# Mutating a minibinder against tRNA (guanine-N(7)-)-methyltransferase

The target is a eukaryotic tRNA (guanine-N(7)-)-methyltransferase.

Target sequence: MAGPARKKQKREEKHQGELPQKKYYRQRAHANPFSDHDLTYPESPSAMDWSKHYPSLATTTTTKQKVTIADIGCGFGGLLFSLSPHFPNHLILGMELRTSVTAFVQEKILALGAQQQKNISCLRANAMKFLPNFFGKGQLEKMFFCFPDPHFKARKHKARIVSMTLNSEYAFVLKPGVGKVYTITDVEDLHLWMVEHFAAHPSFERVGEEEVEGDECVGIMRTETEEGKKVERNGGKKFVAVFRRLEDPPFHCNTWVVK

Starting binder: MAKFDFRFNFAKNAKSPESQRNRVEIIRFFAQDVLALLEKGELSKEDFRRFLRQVLEELERMLRRSPKGTEVVREALEEFREIERRYRR

Computed backbone of the complex, before any changes:
């Protein structure tokens, strides 16, 4: 038993304003992303009912808006809450594997009620396994990887969220010519790993330093996450990179007819 | 060499024809990217053949896990077998 820290605050009478406390939502161990069998996911993007996550979708009579911004491994949701007012016309989704951490974000959104724009949500998900179940081709405009697990030992590198194969999934769900990937970490080895794998991938190019420093998401990402604030307090460095999803390449192979 | 992991982990997570279609489309997309690297001289022919074998193995795993209603996987398998034959040299 993980102890009493798993106890959640309940809103039995729908009393808004009482914020959850993180100490009751921390998990002491991370679930193994390759062995977690209790996850729920849709069979395909079209099978997902997003109106339960974004109330505006339940009341619209027009073509439904889709999630366009994803925070992979969103933690306690600091980036979601900070991005929300900057992108009022976007639906923003946090994906987190840890059950109690995800519950914290969900409870905080409920507790904030009308004080919080209804363009953010969080769900328990394993992006390494189920990304194409949630998002269609070219759907996303932005993806964030903030302080992902570094998996220092060589035998653990297959658990890293960035790889050539996974980057092809990220490229698939990102809008060609528009999509951006944002990464931040305090671990230089992981930063170099992510830069190497994204820069080598034909569908991505690294955004130059001047454009990075002018991107408002970079500023938010540096200052608004719990992990980023902890790094700042400890005097550590934060390594940032941004990658543009390129246009699809011209078709040159006569035997390859799928686009 | 260690820069490209050509193995896919899709078969475990493709439970329906629609889910299989999406993953086949991702495989086709990735193959176009890998072919572009080959054409630019940034990937050897041997590494490209290895990639194609890994694709075929993953498609065969998908077929074994959901043999009914898997026409999209069979079509992709035929497609990639033809591609492999063309790049065998």
């Amino acid at each position: 038993m993980a102890g009493p820290a798993r106890k959640k605050q309940k809103r039995e009478e729908k009393h808004q304003g009482e914020l959850p406390q993180k100490k009751y939502y921390r998990q002491r161990a991370h679930a193994n992303p390759f062995s977690d069998h209790d996850l729920t996911y849709p069979e395909s993007p079209s099978a997902m009912d997003w109106s339960k996550h974004y109330p505006s979708l339940a009341t619209t009579t027009t073509t439904k808006q889709k999630v366009t911004i994803a925070d992979i491994g969103c933690g306690f949701g600091g980036l979601l809450f900070s991005l929300s007012p900057h992108f009022p016309n976007h639906l923003i989704l946090g994906m987190e594997l840890r059950t109690s951490v995800t519950a914290f974000v969900q409870e905080k959104i409920l507790a904030l009620g009308a004080q919080q724009q209804k363009n953010i949500s969080c769900l328990r998900a394993n992006a390494m396994k189920f990304l194409p179940n949630f998002f269609g081709k070219g759907q996303l405009e932005k993806m964030f990887f903030c302080f992902p697990d570094p998996h220092f030992k060589a035998r653990k590198h297959k658990a890293r969220i960035v790889s050539m194969t996974l980057n092809s999934e990220y490229a698939f769900v990102l809008k060609p010519g528009v999509g951006k990937v944002y990464t931040i970490t305090d671990v230089e080895d992981l930063h170099l790993w992510m830069v190497e794998h994204f820069a080598a991938h034909p569908s991505f190019e690294r955004v130059g330093e001047e454009e990075v420093e002018g991107d408002e998401c970079v500023g938010i990402m540096r200052t608004e996450t719990e992990e980023g604030k902890k790094v700042e307090r400890n005097g550590g460095k934060k390594f940032v990179a941004v990658f543009r999803r390129l246009e699809d390449p011209p078709f040159h192979c006569n035997t390859w007819v799928v686009k | 060499m260690a820069k490209f992991d050509f193995r896919f982990n899709f078969a475990k997570n493709a439970k329906s024809p629609e889910s299989q279609r999406n993953r086949v489309e991702i495989i086709r997309f990735f193959a176009q990217d890998v072919l572009a690297l080959l054409e630019k001289g940034e990937l050897s022919k041997e590494d490209f053949r290895r990639f194609l074998r890994q694709v075929l193995e993953e498609l065969e795993r998908m077929l074994r896990r959901s043999p009914k209603g898997t026409e999209v996987v069979r079509e992709a398998l035929e497609e990639f077998r033809e591609i492999e034959r063309r790049y065998r040299r």

Every structure and every verdict on binding here is a computed prediction, not a measurement.

## Step 1: arginine in place of Lys3, proline in place of Ile83

With these two mutations, predicted affinity for the target is maintained. The binder's loop residue Lys3 rests against the target's Ala200, whereas arginine only grazes the target's Glu196 and His197. In the binder's third helix, proline contacts the target's Trp256 just as isoleucine does. Proline often disrupts helices, but this pair shows no net cost. The starting binder remains the parent sequence, the design on which the next mutations are made.

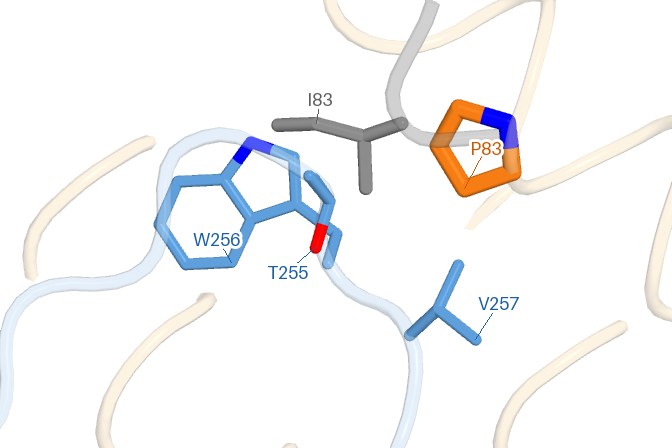
Proline (orange) in place of Ile83 (gray), with the target's Thr255, Trp256 and Val257 (blue). Dashes in these pictures mark polar contacts in a single prediction; the text goes by what most predictions agree on, which may be fewer bonds.

## Step 2: valine in place of Ser19

The variant with valine in place of Ser19 gains predicted affinity. Serine, in the binder's first helix, hydrogen-bonds to the backbone of the target's Glu43. Valine gives up that bond and nestles against the target's Ser44, Pro132 and Asn133, suggesting that a compact nonpolar group suits this spot better than a hydroxyl.

The binder's loop also adjusts: Ala11 meets the target's Lys129 and Phe130, forming a backbone hydrogen bond with the former, while Asp5 loses its bond to the target's Thr165. This variant becomes the parent sequence.

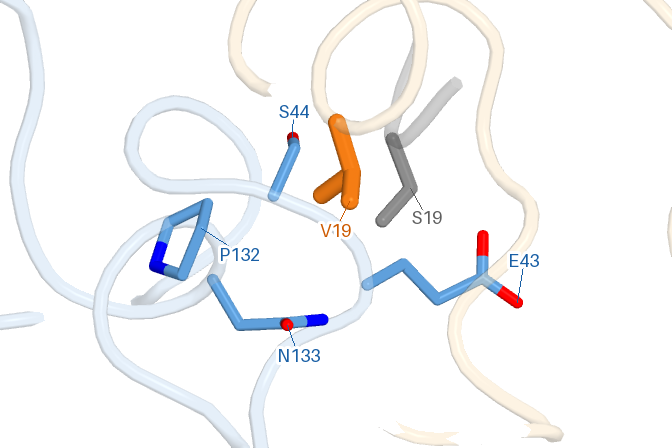
Valine in place of Ser19, with the target's Glu43, Ser44, Pro132 and Asn133.

## Step 3: asparagine in place of Ala2, glutamine in place of Phe29

Here is what these two mutations do to the binder: they raise its predicted affinity greatly. The new side chains do little to explain why. Ala2 only brushes the target's Glu196, and asparagine finds no lasting partner. Phe29, in the first helix, leans on the target's Ala171 and Arg245, while glutamine merely skims its Lys137, Phe172, Arg245 and Asp248.

Elsewhere, the binder's Phe4 leaves the target's Met164, and its Lys3 settles against the target's Glu196 and His197, forming a salt bridge with the glutamate. That rearrangement may contribute, but neither mutation can be credited alone. Both enter the parent sequence.

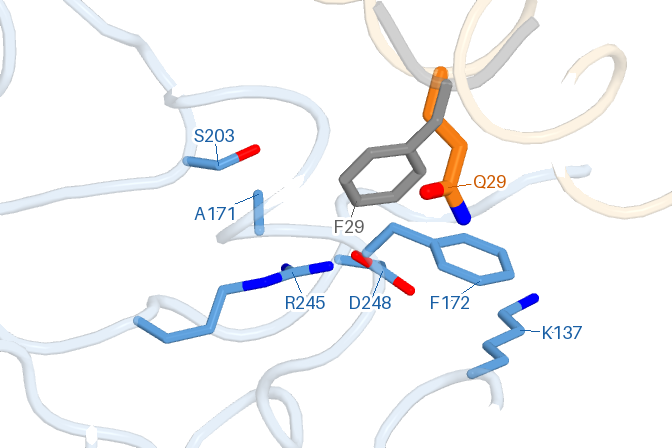
Glutamine in place of Phe29, with the target's Lys137, Ala171, Phe172, Arg245 and Asp248.

## Step 4: tyrosine in place of Ile26, glutamate in place of Arg86

For this double variant, predicted binding deteriorates sharply. Ile26, in the binder's first helix, sits among the target's Pro132, Ser168, Glu169 and Phe172. Tyrosine hydrogen-bonds to the backbone of the target's Thr165 but loses Pro132. In the third helix, Arg86 touches the target's Val258, and glutamate touches Val257 instead.

The binder also loses the Lys3 salt bridge, Phe10's contact with the target's Glu169 and Glu18's with its Pro45. This step cannot apportion the loss between the mutations, and both are dropped.

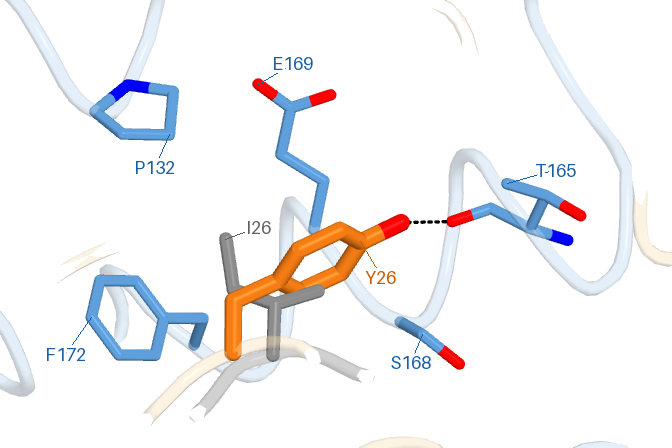
Tyrosine in place of Ile26, with the target's Pro132, Thr165, Ser168, Glu169 and Phe172.

## Step 5: asparagine in place of Asp33

Put simply, asparagine in place of Asp33 is predicted to make the binder hold the target less tightly. The aspartate, in the first helix, lies against the target's His201 and Pro202 and hydrogen-bonds to its Ser203. Asparagine keeps Pro202 but turns to the target's Pro249 and bonds with its Asp248. The binder's Lys3 salt bridge disappears, and its Phe30 leaves the target's Thr165 while gaining His201 and Pro202.

The two side chains are similar in size, so the charged carboxylate, a strong hydrogen-bond acceptor, probably matters here. The parent sequence keeps Asp33.

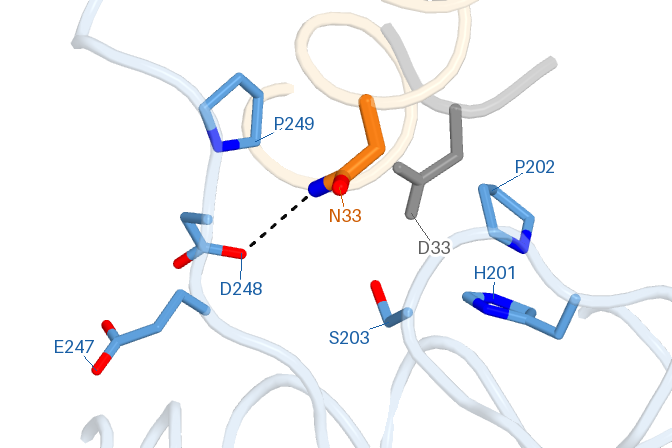
Asparagine in place of Asp33, with the target's His201, Pro202, Ser203, Asp248 and Pro249.

## Step 6: tyrosine in place of Ile26

With tyrosine in place of Ile26 as its only mutation, the variant is predicted to bind far less strongly than the parent sequence. Tyrosine again trades contact with the target's Pro132 for a hydrogen bond to the Thr165 backbone. This mutation is therefore enough to account for the loss in step 4. The long, flat ring probably fits poorly where branched isoleucine sits snugly, and the added bond does not compensate. Ile26 stays.

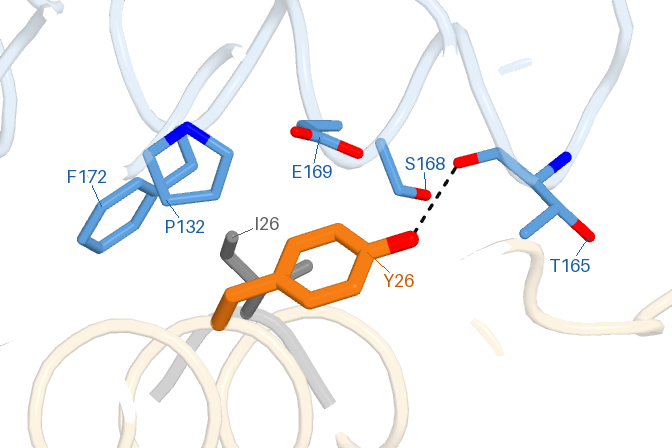
Tyrosine in place of Ile26, with the target's Pro132, Thr165, Ser168, Glu169 and Phe172.

## Step 7: arginine in place of Ile26, tyrosine in place of Glu82

With this pair, predicted affinity worsens. Arginine retains the target's Pro132 and Phe172 and forms a salt bridge with its Glu169, but loses Ser168. In the binder's third helix, tyrosine meets the target's Val257, where glutamate meets Val258. The whole binder shifts, and its Lys3 parts from the target's Glu196 and His197.

Either mutation could be responsible, although the result fits the idea that shape matters more than added polar bonds at position 26. Neither is kept.

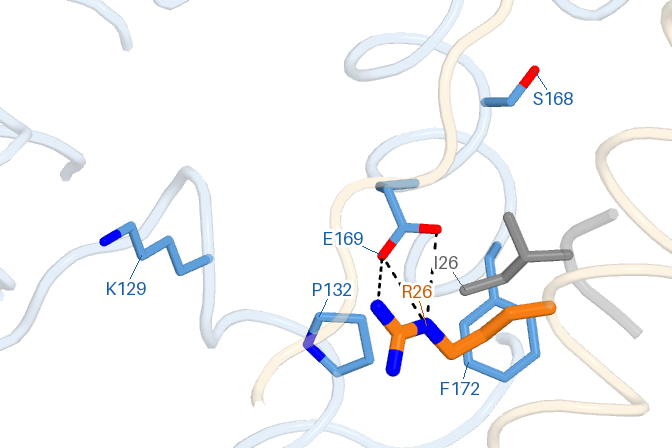
Arginine in place of Ile26, with the target's Lys129, Pro132, Ser168, Glu169 and Phe172.

## Step 8: glutamine in place of Val19, leucine in place of Asn22

The variant carrying these two first-helix mutations loses a great deal of predicted affinity. Glutamine touches the target's Glu43 instead of valine's partners, Ser44 and Asn133. Leucine moves to the target's Ser44, abandoning asparagine's contact with Phe172. The binder sits differently and loses the Lys3 salt bridge.

A longer, polar side chain at position 19 may undo the fit gained in step 2, but leucine's share is unknown. The parent sequence is unchanged.

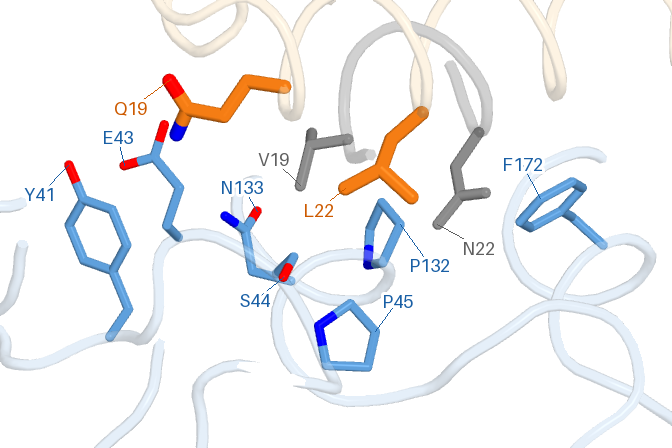
Glutamine in place of Val19 and leucine in place of Asn22, with the target's Glu43, Ser44, Asn133 and Phe172.

## Step 9: serine in place of Ala11

Serine in place of Ala11 leaves predicted affinity about where it is. In the current parent sequence, this loop alanine no longer has a stable contact. Serine touches the target's Phe130 and makes a backbone-to-backbone hydrogen bond with its Lys129, a bond that needs no hydroxyl. Meanwhile, the binder's Arg23 loses the target's Pro132. These changes may offset each other, and the mutation is not adopted.

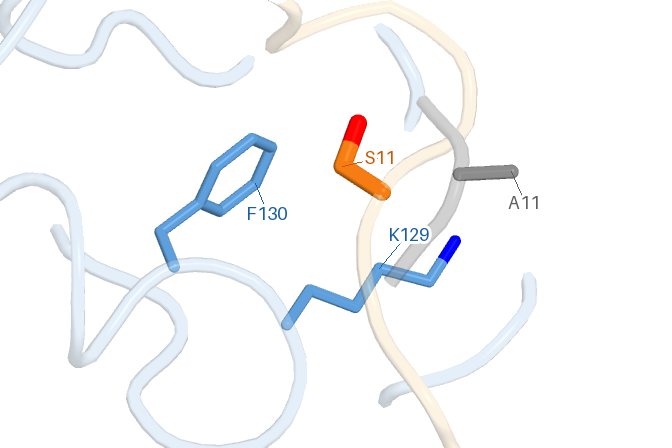
Serine in place of Ala11, with the old binder overlaid on the new pose beside the target's Lys129 and Phe130.

## Step 10: serine in place of Ala11, alanine in place of Gln32

For this variant, predicted binding persists essentially unchanged. Serine again meets the target's Phe130, now without the backbone bond. In the first helix, Gln32 lies on the target's Trp256, while the smaller alanine contacts its Phe251. The binder's Tyr87 gains the target's Val258, and its Arg23 again loses Pro132. Since serine alone is neutral, the glutamine side chain appears dispensable. Neither mutation is carried forward.

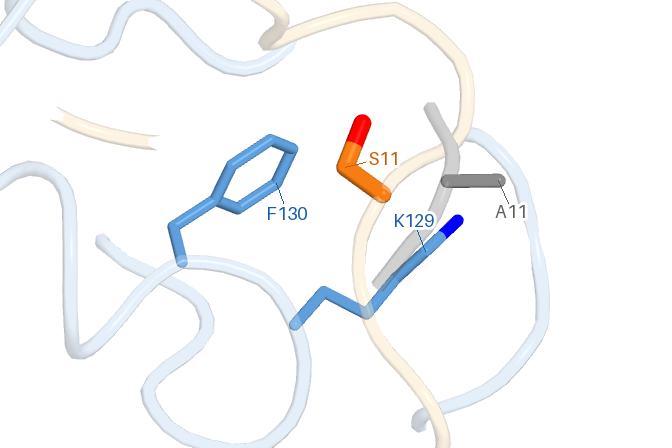
Serine in place of Ala11, with the old binder superimposed on the new pose near the target's Lys129 and Phe130.

## Step 11: tyrosine in place of Leu35

In short, tyrosine in place of Leu35 is predicted to let the binder hold on much as before. The first-helix leucine rests on the target's Trp256, whereas tyrosine hardly reaches its terminal Lys259. The binder's Arg86 gains a hydrogen bond to the backbone of the target's Val257, and its Arg23 loses Pro132. This end of the target seems to accept alternative contacts. Leu35 stays.

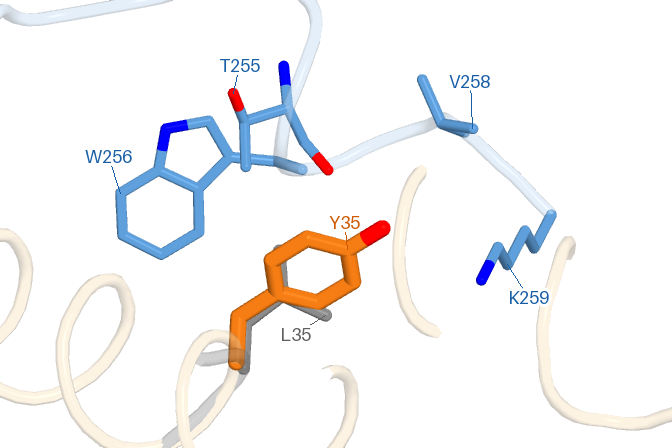
Tyrosine in place of Leu35, with the target's Thr255, Trp256, Val258 and Lys259.

## Step 12: tyrosine in place of Phe4

The variant with tyrosine in place of Phe4 is predicted to bind about as strongly as the parent sequence. Neither ring holds a steady contact from this loop position, so the extra hydroxyl presumably has nothing to engage. The binder's Arg23 once more leaves the target's Pro132 without evident cost. Phe4 is retained.

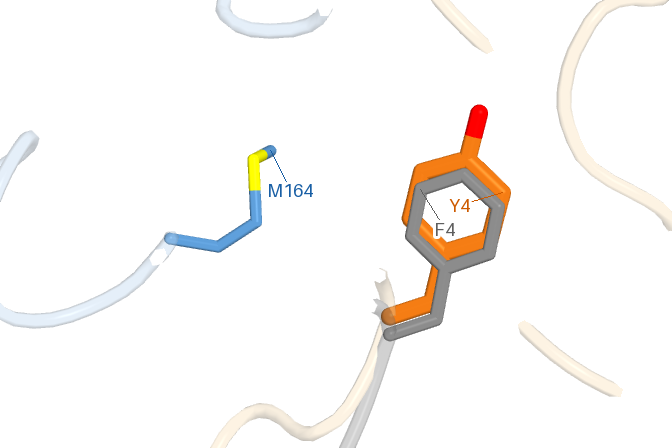
Tyrosine in place of Phe4, with the target's Met164.

## Step 13: glutamate in place of Arg86

With glutamate in place of Arg86, predicted affinity is maintained. Arginine touches the target's Val258, while glutamate has no consistent partner. Reversing the charge and losing the contact make little difference, which further points to tyrosine as the cause of the loss in step 4. The parent sequence keeps Arg86.

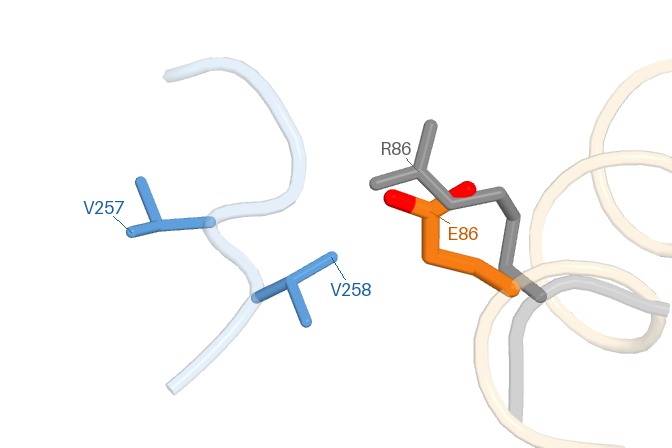
Glutamate in place of Arg86, with the target's Val257 and Val258.

## Step 14: threonine in place of Phe10, leucine in place of Ile26

This double variant loses predicted affinity. The binder's loop residue Phe10 lies against the target's Glu169, a contact the smaller threonine does not sustain. Leucine keeps the target's Glu169 and Phe172 but misses Pro132 and Ser168. The binder shifts, with its Met1 replacing Lys3 against the target's Glu196 and His197.

Leucine matches isoleucine in size but branches farther from the backbone, which may spoil the fit, though losing the Phe10 ring could equally be responsible. Both mutations are dropped.

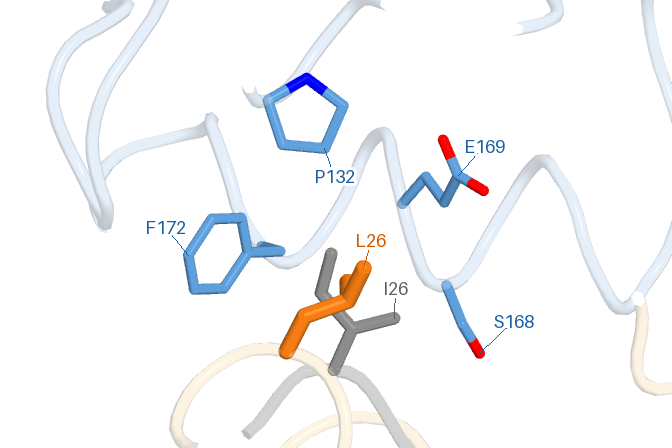
Leucine in place of Ile26, with the target's Pro132, Ser168, Glu169 and Phe172.

## Step 15: lysine in place of Glu79

Lysine in place of Glu79 keeps predicted affinity roughly unchanged. From the third helix, glutamate scarcely touches the target's Trp256, while lysine lies against it. The binder's Arg28 also gains that tryptophan as its Leu35 loses it. Positive side chains can pair well with aromatic rings, but this exchange brings no clear benefit and is not kept.

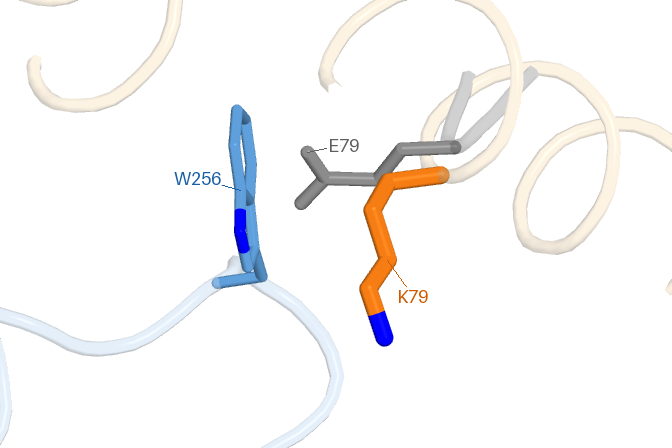
Lysine in place of Glu79, with the target's Trp256.

## The resulting design

The best design is the parent sequence from step 3, with asparagine in place of Ala2, valine in place of Ser19 and glutamine in place of Phe29. It is predicted to bind far better than the starting binder, and its interface is modelled with confidence.

Final binder: MNKFDFRFNFAKNAKSPEVQRNRVEIIRQFAQDVLALLEKGELSKEDFRRFLRQVLEELERMLRRSPKGTEVVREALEEFREIERRYRR

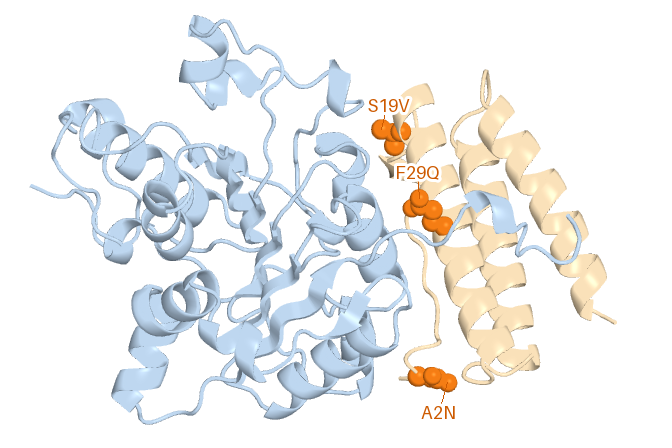
The final complex, with the target in pale blue, the binder in pale orange and the side chains that differ from the start as orange spheres.

## What the predictions favor against this target

The predictions favor a first helix with compact, branched, nonpolar side chains at two positions: Val19 against the target's Ser44 and Asn133, and Ile26 among its Pro132, Ser168, Glu169 and Phe172. They also favor the carboxylate of the binder's Asp33 beside the target's Ser203. The binder's Glu18, Glu25 and Phe30 add contacts with the target's Ser44, Lys137 and Met164, respectively, but are untested.

A positive side chain at binder position 3 pairs with the target's Glu196. This salt bridge accompanies the largest predicted gain and vanishes in most weaker variants, although its own contribution is never isolated. Binder position 29 needs no aromatic ring, and mutations facing the target's Trp256 and Val258 generally make little difference.

The clearest things to avoid are tyrosine at position 26 and asparagine at position 33, each of which lowers predicted affinity despite making a new hydrogen bond. Arginine or leucine at 26, and glutamine at 19, are also suspect, though each appears only alongside another mutation.